Fitting an antibody Fv to a PilZ domain

The target, a PilZ domain-containing protein from Methylophaga, presents a chemically mixed site of strands and a neighbouring loop. Hydrophobic side chains sit beside charges of both signs, so a binder must cover the greasy patches without stranding polar groups or exposed backbone.

Target: MSQDYEEKRSFTRMRVETTVRFSVNRNSDITYEGLSRDLSATGLLMQADYAPPLGAELHLEMHTDNERLPPFVADGEVLRVEADPAESGKYLISVALNSTQ

Starting design: VH: EVQLQESGPSLVKPSQTLSLTCSVTGDISNLPFWSWIRKFPGNKLEYMGYILNDGDAFYHPSLKSRISITRDTSKNQYYLQLNSVTTEDTATYYCARLNSPYWGQGTSVTVSS VL: DIVLTQSPATLSVTPGDSVSLSCRASQSVNGSVHWYQQKSHESPRLLIKYVSTLESGIPSRFSGSGSGTDFTLSINSVETEDFGMYFCQQSTPSTITFGGGTKLEIK

In silico complex, binder last:
């Protein structure tokens, strides 16, 4: 319990701006890319060129710099999509993550 | 199985606040997009707003100055307050979850002096 | 605000006919279009989500299509229980709106 809690908190603090590959509403034929901005066990904030629909189901993978490690894989639901005021043509996307495996 | 039920007054006087409750079977603390929708006479639907699982709420711009959506996860309820009502707020009010099959039965509210 | 225009306003058909209901958005809605059926004295019933995904328990005679600003709900061989109101709804991040509805009635 506390070890899992500590690991989740550490993960969040250490994995900003990782590439996120994701598909929307189980359409695996189309993959989008984004950059993580903040990650926790229950939520992801990412930036992308694509604005997914509110409430959409996402299947997402984040790859570390070490290609020998498996990617972080999760499913989630889109909570918010806002234009990024710092970068034209980009969106900030808040995702509620389902329990991970 | 998820069930939603609206409750509140069926008659409200102009200038008063309409307050409605949505009761949900099951814990709503982990699910987003608990919403209020209304249907006017003449079959026009209006999406009023929703509340996320962290308490953040979004409102239709035309209602933003007088609407509030809140929740109490310990009671599995969420609430609508609509201030300063007029006869144009007469409608059937539904609670629902965005883009989902989960809708309440609806409650008819008449605004009349 | 994104306006959804449904046409026709009323569609009169005989059971067994195949029909298409139109929903046109005033600007692109990025695949965030959903379709509901509402019969008298009932709550709206979700039929189709995200343009073309059939909701669980909905008969396969219902289908959805479209992209950009033009979306269609199709009913293949209308049955007597299908008469009622049909609404499209969009859920873009900026707004959530419903169309004005199409009444499907018996001829």
């Amino acid at each position: 319990m506390s070890q899992d809690y500590e690991e989740k908190r550490s993960f969040t603090r250490m994995r900003v701006e990782t590439t996120v590959r994701f598909s929307v509403n189980r359409n695996s034929d189309i993959t989008y890319e984004g950059l993580s901005r903040d990650l926790s066990a229950t939520g992801l904030l990412m930036q992308a060129d694509y604005a997914p629909p509110l409430g959409a189901e996402l299947h997402l993978e984040m790859h570390t710099d070490n290609e020998r490690l498996p990617p972080f894989v999760a499913d989630g639901e889109v909570l918010r999509v806002e234009a990024d005021p710092a970068e034209s043509g980009k969106y900030l996307i808040s995702v509620a993550l389902n329990s991970t495996q | 199985e998820v069930q939603l039920q609206e409750s509140g007054p069926s008659l409200v006087k102009p200038s008063q606040t309409l307050s409605l409750t949505c009761s949900v079977t099951g814990d709503i603390s982990n699910l987003p997009f608990w919403s209020w929708i209304r249907k006017f006479p003449g079959n026009k639907l209006e999406y009023m707003g929703y509340i996320l699982n962290d308490g953040d709420a979004f409102y239709h711009p035309s209602l933003k100055s007088r609407i509030s959506i809140t929740r109490d996860t310990s009671k599995n309820q969420y609430y609508l307050q609509l201030n300063s009502v007029t006869t144009e707020d007469t409608a059937t009010y539904y609670c629902a979850r965005l883009n989902s099959p989960y809708w309440g039965q609806g409650t008819s509210v008449t605004v009349s002096s | 605000d994104i306006v959804l225009t449904q046409s026709p306003a009323t569609l009169s058909v005989t059971p067994g006919d195949s029909v298409s209901l139109s929903c046109r958005a005033s600007q692109s809605v990025n695949g965030s279009v959903h379709w509901y059926q509402q019969k008298s004295h009932e709550s709206p019933r979700l039929l189709i989500k995200y343009v073309s995904t059939l909701e669980s328990g909905i008969p396969s005679r219902f289908s959805g299509s479209g992209s950009g600003t033009d979306f269609t709900l199709s009913i293949n061989s209308v049955e007597t229980e299908d008469f009622g109101m049909y609404f499209c709804q969009q859920s873009t991040p900026s707004t959530i709106t419903f169309g004005g509805g199409t009444k499907l009635e018996i001829k």

Nothing here is measured: structures and binding effects alike are computational predictions. Numbering runs sequentially along each chain. Binder residues are labelled heavy or light; all others are the target's.

1. The first candidate is heavy D54M + light Y50L. Heavy Asp54 forms a salt bridge with Arg80, while light Tyr50 lies against Asn25, Pro53 and Ala56 and hydrogen-bonds to the backbone from Leu54 to Ala56. Together, the changes are predicted to impair binding severely. No reliable pose emerges; losing either the charge or the ring could be responsible.

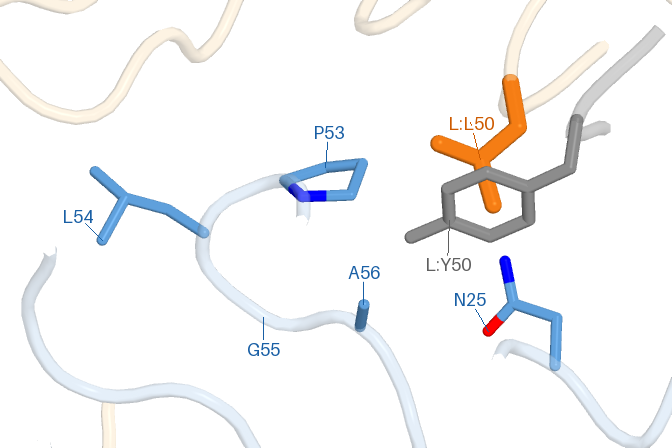
Light Y50L near Asn25 and Pro53 through Ala56, with the old side chain gray, the new one orange and target residues blue. Throughout, dashed lines are the polar contacts of just the one model drawn; the text counts only contacts that most of the models share.

2. Heavy Y50F + light Y50R replaces that same light-chain tyrosine, plus a heavy-chain one that grazes Leu54 and Leu79. Carrying both, the binder forms a far weaker predicted interaction than the starting design. Heavy Phe50 rests on Leu54, while light Arg50 keeps Asn25 but loses the backbone hydrogen bonds and approaches Arg26. Repulsion is plausible, though neither change is isolated.

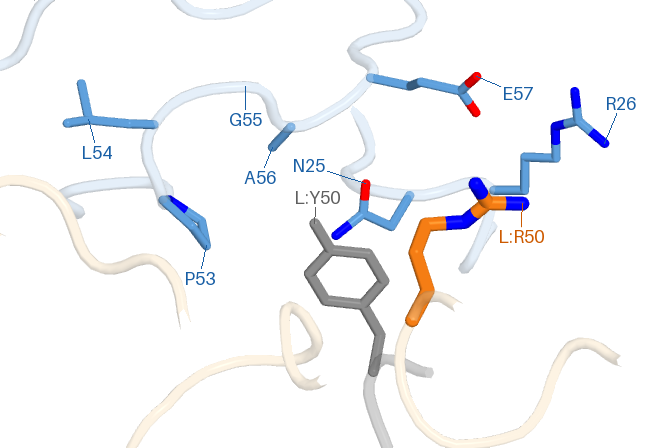
Light Y50R beside Asn25, Arg26 and Pro53.

3. Consider heavy F33M + D56S. Heavy Phe33 spans Leu54, Gly55, Glu77, Val78 and Leu79, and heavy Asp56 pairs with Arg80. The combination hurts predicted binding. The methionine holds only Leu79, the serine finds no steady partner, and heavy Asp54 also loses its salt bridge. Both packing and charge pairing may contribute.

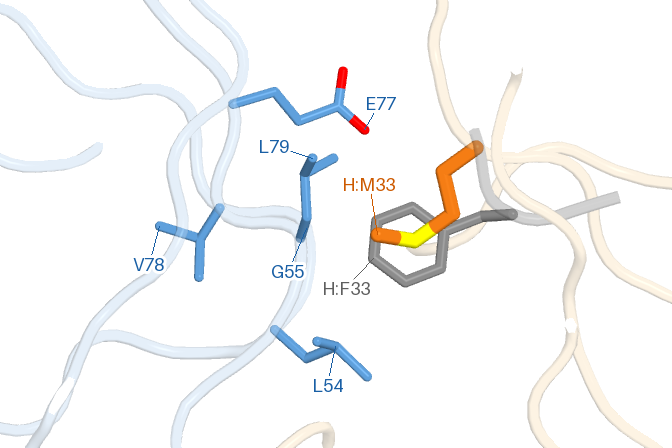
Heavy F33M with Leu54, Gly55 and Glu77 through Leu79.

4. Heavy P32N replaces a CDR-H1 proline that touches Glu77 and Leu79. In silico, it should raise affinity, and it becomes the best design so far. The asparagine keeps only Leu79, while heavy Asn30 reaches Asn98. The contacts hardly explain the gain; perhaps the loop settles better without proline's constraint.

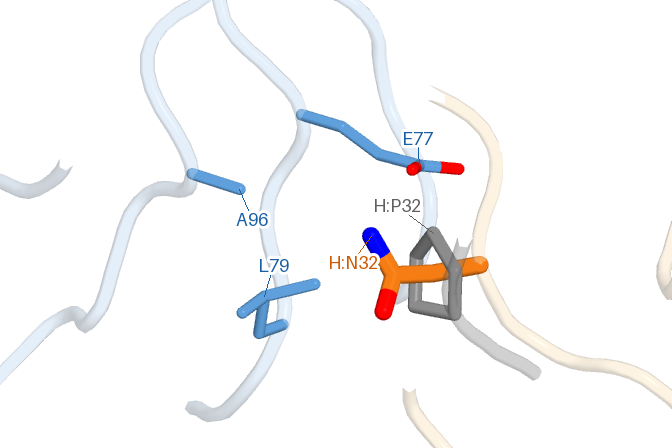
Heavy P32N near Glu77, Leu79 and Ala96.

5. Heavy F33L puts a smaller hydrophobe in place of the ring spanning the loop and strand. In this binder, it impairs predicted binding. The leucine retains Glu77 and Leu79 but gives up Leu54, Gly55 and Val78. Like methionine, it apparently cannot cover the surface that a flat ring does.

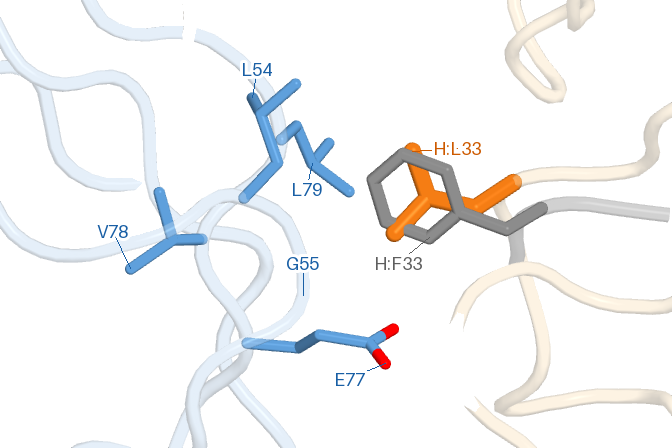
Heavy F33L with Leu54, Gly55 and Glu77 through Leu79.

6. Heavy Y50L alters the CDR-H2 tyrosine, which now rests on Leu54. The modelled interaction is far weaker than that of the best design so far. The leucine makes no lasting target contact, suggesting that this position needs more reach than it offers.

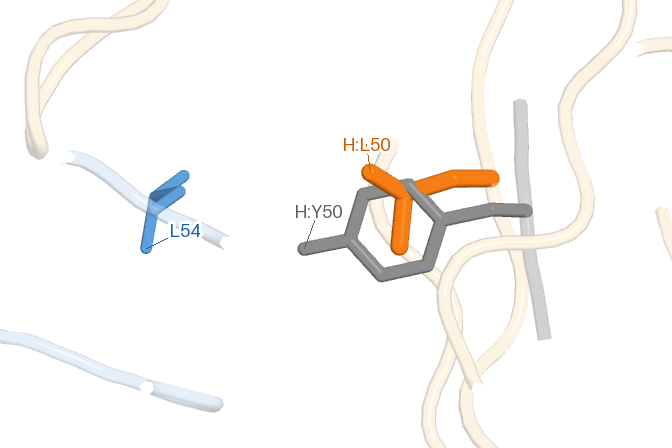
Heavy Y50L beside Leu54.

7. Take light S32N, at a CDR-L1 serine that just brushes Pro53. Predicted binding hardly changes, and the serine stays. The asparagine meets Pro53 and hydrogen-bonds to the Leu54 backbone, but heavy Tyr50 loses Leu54, so the effects may cancel.

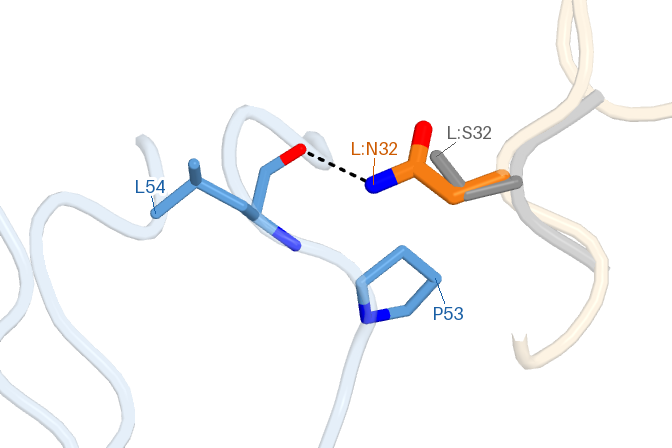
Light S32N beside Pro53 and Leu54.

8. Heavy N32H revisits the asparagine lying against Leu79. In silico, it should leave affinity about the same, and it is not kept. Histidine adds Ala96, and heavy Asn30 bonds to the Ser99 backbone. The tie fits the idea that removing proline matters more than which polar residue replaces it.

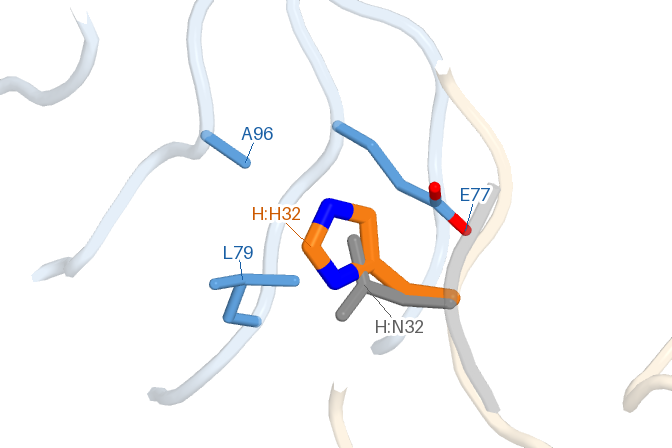
Heavy N32H near Glu77, Leu79 and Ala96.

9. Heavy L31S + light P93E replaces a leucine skimming Glu77 and a CDR-L3 proline resting on Val81. The pair improves predicted binding and becomes the best design so far. The serine has no steady contact, and the glutamate lies against Tyr91. Hydrogen bonds appear from heavy Asn32 to Glu77 and from heavy Tyr50 to the Leu79 backbone. These may underlie the gain, but neither change can be credited alone.

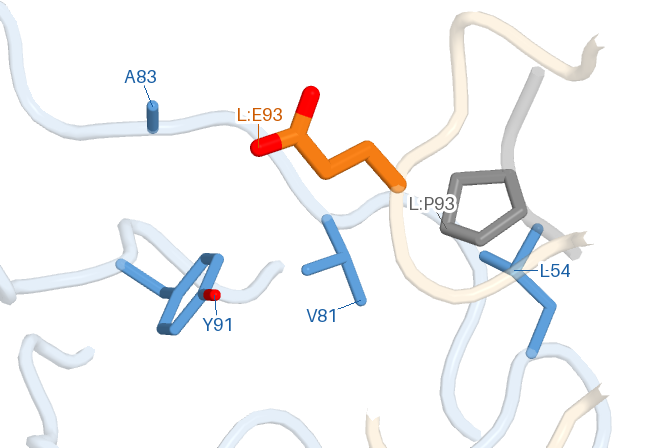
Light P93E among Leu54, Val81, Ala83 and Tyr91.

10. Light T92R enlarges a threonine in marginal contact with Ala51, Val81 and Tyr91. With it, the computed interaction is weaker than that of the best design so far. The arginine hydrogen-bonds to Tyr91, but light Glu93 loses that ring, so the long side chain may disturb its neighbour's packing.

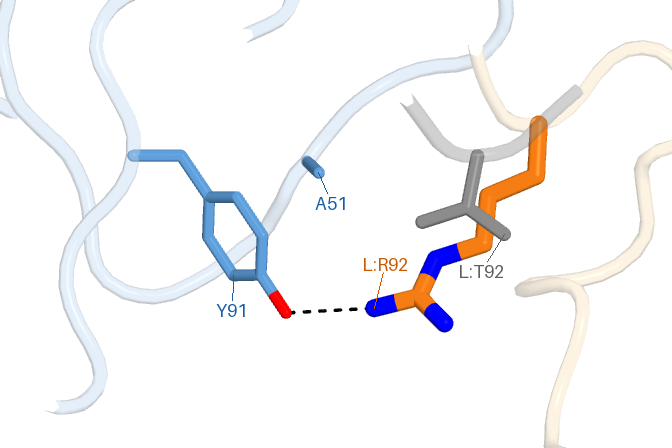
Light T92R near Ala51 and Tyr91.

11. Now consider light S94N. The serine bonds to the Val81 backbone through both its own backbone and its hydroxyl. The change hurts predicted binding. Asparagine loses these bonds and only grazes Leu54, and heavy Tyr50 releases the Leu79 backbone. Probably the larger side chain cannot sit as close to the strand.

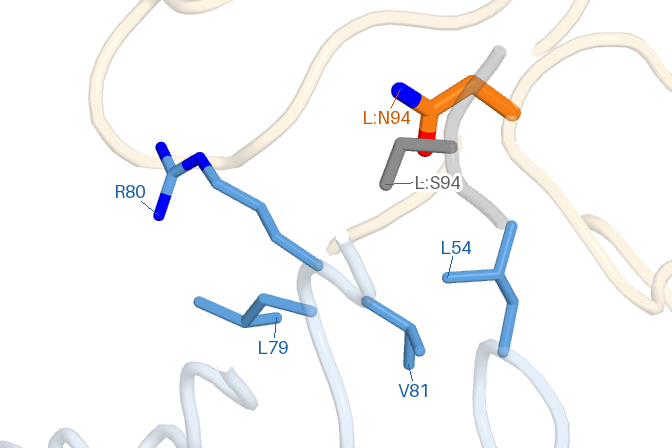
Light S94N near Leu54 and Leu79 through Val81.

12. Heavy L52P changes a CDR-H2 leucine lying on Leu79. In silico, it should raise affinity, and this is now the best design so far. Proline keeps Leu79, heavy Asn53 gains a hydrogen bond to Glu77, and heavy Tyr50 regains Leu54. Losses include heavy Asn32's bond to Glu77 and heavy Asp56's salt bridge. Proline may hold this loop in a better-fitting shape.

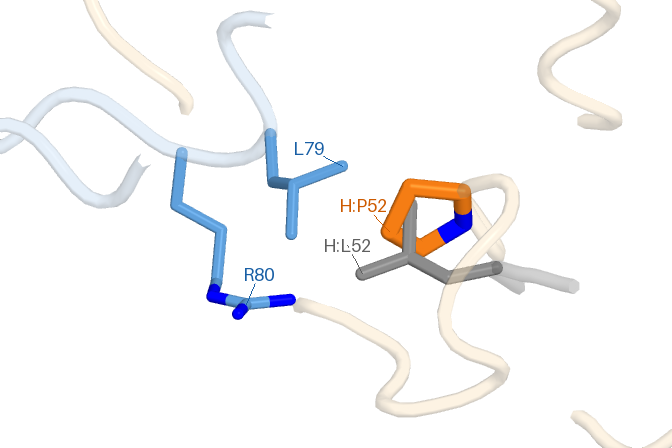
Heavy L52P beside Leu79 and Arg80.

13. Light S94E returns to the serine bonded to the Val81 backbone. In this binder, it is predicted to impair binding severely. The model finds no convincing placement. Extra bulk is again a likely cause, perhaps compounded by a negative charge near Glu82 and Asp84.

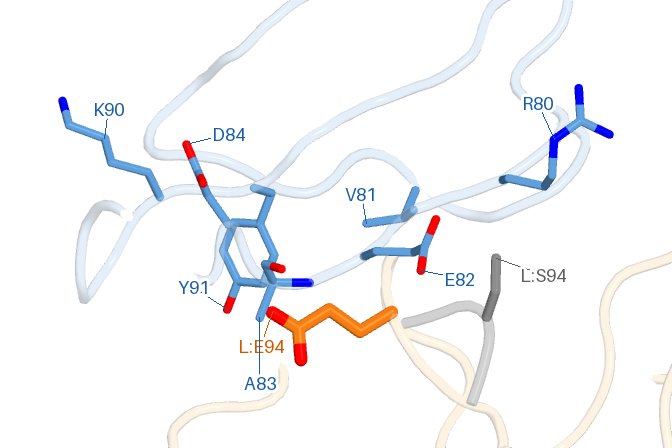
Light S94E laid onto the earlier design's pose, near Val81, Glu82 and Asp84.

14. Light Y50F removes the hydroxyl from a CDR-L2 tyrosine that by now contacts only Pro53. The predicted interaction roughly matches that of the best design so far, which stands. Phenylalanine stays on Pro53, so the ring appears sufficient in this pose.

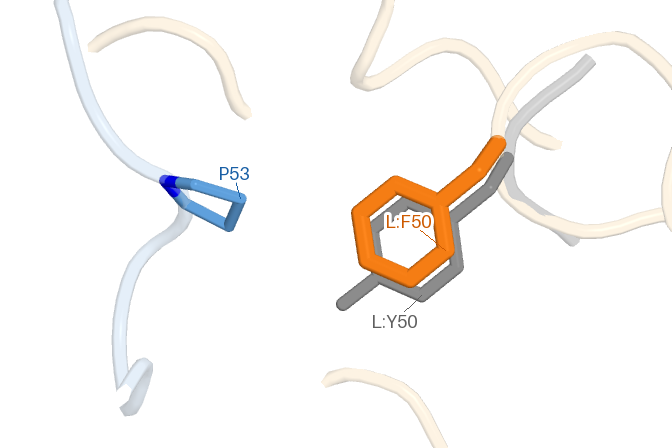
Light Y50F against Pro53.

15. Take light N30Y, where asparagine hydrogen-bonds to the Ala51 backbone. Predicted binding is essentially unchanged, so the asparagine remains. The tyrosine bonds to the Asp49 backbone instead and touches the target's Tyr50, Ala51 and Tyr91. The added surface may merely compensate for the bond it replaces.

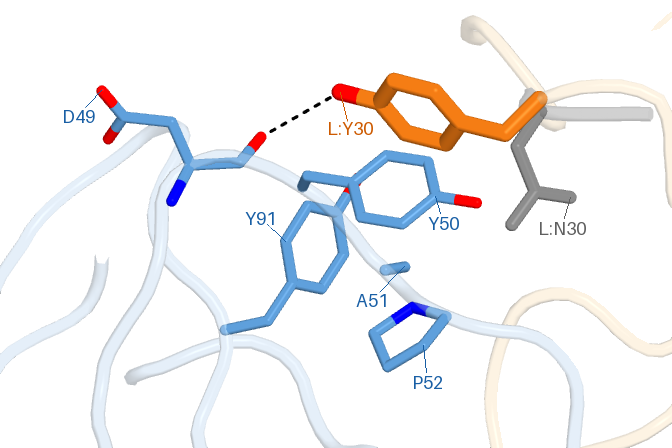
Light N30Y near the target's Asp49, Tyr50, Ala51 and Tyr91.

16. Heavy Y50S shortens the tyrosine that covers Leu54 and bonds to the Leu79 backbone. In silico, it should lower affinity sharply. The pose becomes uncertain. Serine keeps a hydroxyl but, like leucine earlier, presumably lacks the reach of the ring.

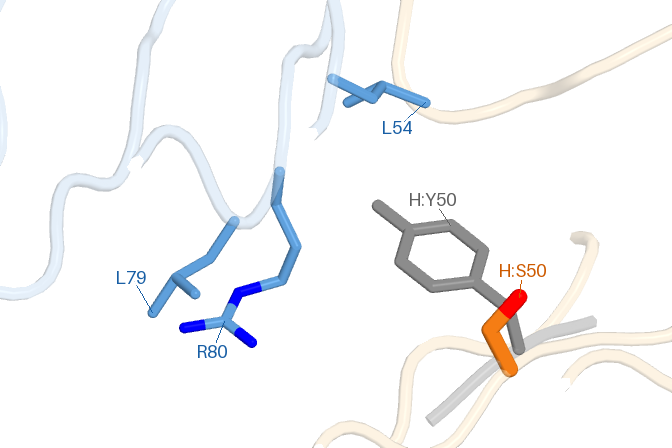
Heavy Y50S laid onto the earlier design's pose, near Leu54, Leu79 and Arg80.

17. Heavy S31G + light S94V replaces two serines, the first now hydrogen-bonded to Glu77 and the second to the Val81 backbone. The pair greatly impairs predicted binding. No dependable pose results. Earlier substitutions at light position 94 make the valine suspect, but the glycine could contribute too.

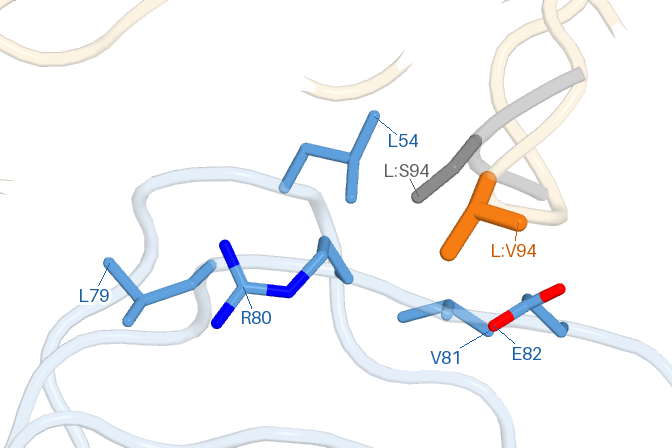
Light S94V laid onto the earlier design's pose, near Leu54 and Leu79 through Glu82.

18. Heavy S31W swaps the serine bonded to Glu77 for a large aromatic. The modelled interaction about equals that of the best design so far, and the change is not kept. Tryptophan makes no steady contact, and heavy Asn32 takes over from heavy Asn53 at Glu77. The serine's bond seems dispensable, perhaps because neighbours can satisfy that carboxylate.

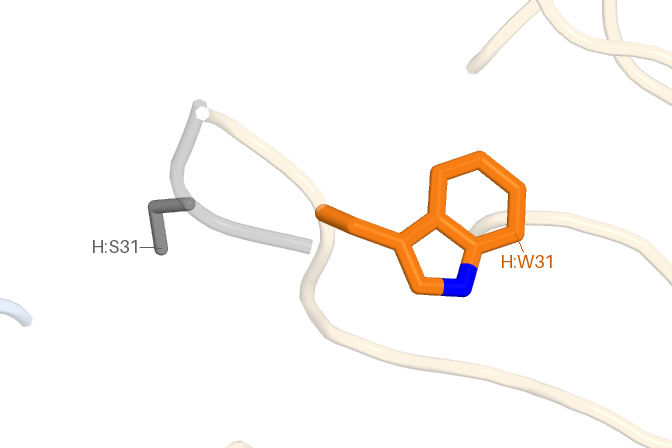
Heavy S31W, with the old binder laid onto the new pose and no target residue close enough to draw.

The best design overall is candidate 12, carrying heavy L31S + P32N + L52P and light P93E. Its interface is confidently modelled, and it is predicted to bind far better than the starting design.

Final design: VH: EVQLQESGPSLVKPSQTLSLTCSVTGDISNSNFWSWIRKFPGNKLEYMGYIPNDGDAFYHPSLKSRISITRDTSKNQYYLQLNSVTTEDTATYYCARLNSPYWGQGTSVTVSS VL: DIVLTQSPATLSVTPGDSVSLSCRASQSVNGSVHWYQQKSHESPRLLIKYVSTLESGIPSRFSGSGSGTDFTLSINSVETEDFGMYFCQQSTESTITFGGGTKLEIK

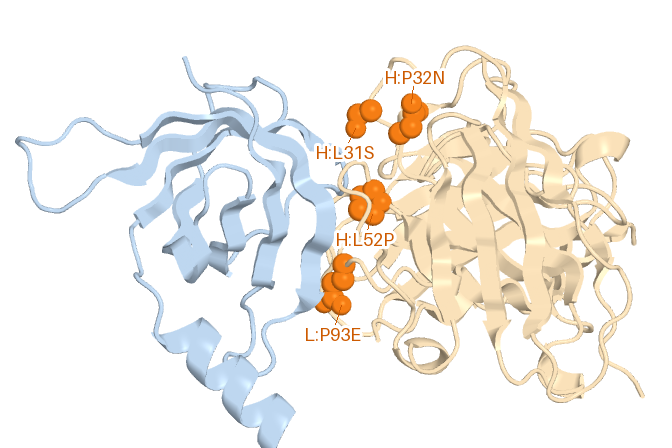
The final complex, with the target pale blue, the binder pale orange and side chains that differ from the start as orange spheres.

The predictions favor a binder that covers Leu54 and Leu79 and hydrogen-bonds to the exposed strand backbone. That means a broad ring at heavy Phe33, a long aromatic at heavy Tyr50, and a small hydroxyl at light Ser94, close against Val81. At light position 50, either tyrosine or phenylalanine serves against Pro53. Heavy Asp54 supplies the salt bridge to Arg80, though its contribution is never isolated, and several polar heavy-chain residues can serve Glu77.

Loop shape also seems to matter: proline is favored at heavy position 52, but asparagine or histidine at heavy position 32. Light Glu93 lies on Tyr91, although its benefit cannot be separated from that of heavy L31S. The predictions argue against replacing the heavy-chain rings with smaller side chains, enlarging light Ser94, or putting arginine at light position 92. Extra contacts at the rim, as at light positions 30 and 32, bring no predicted gain on their own.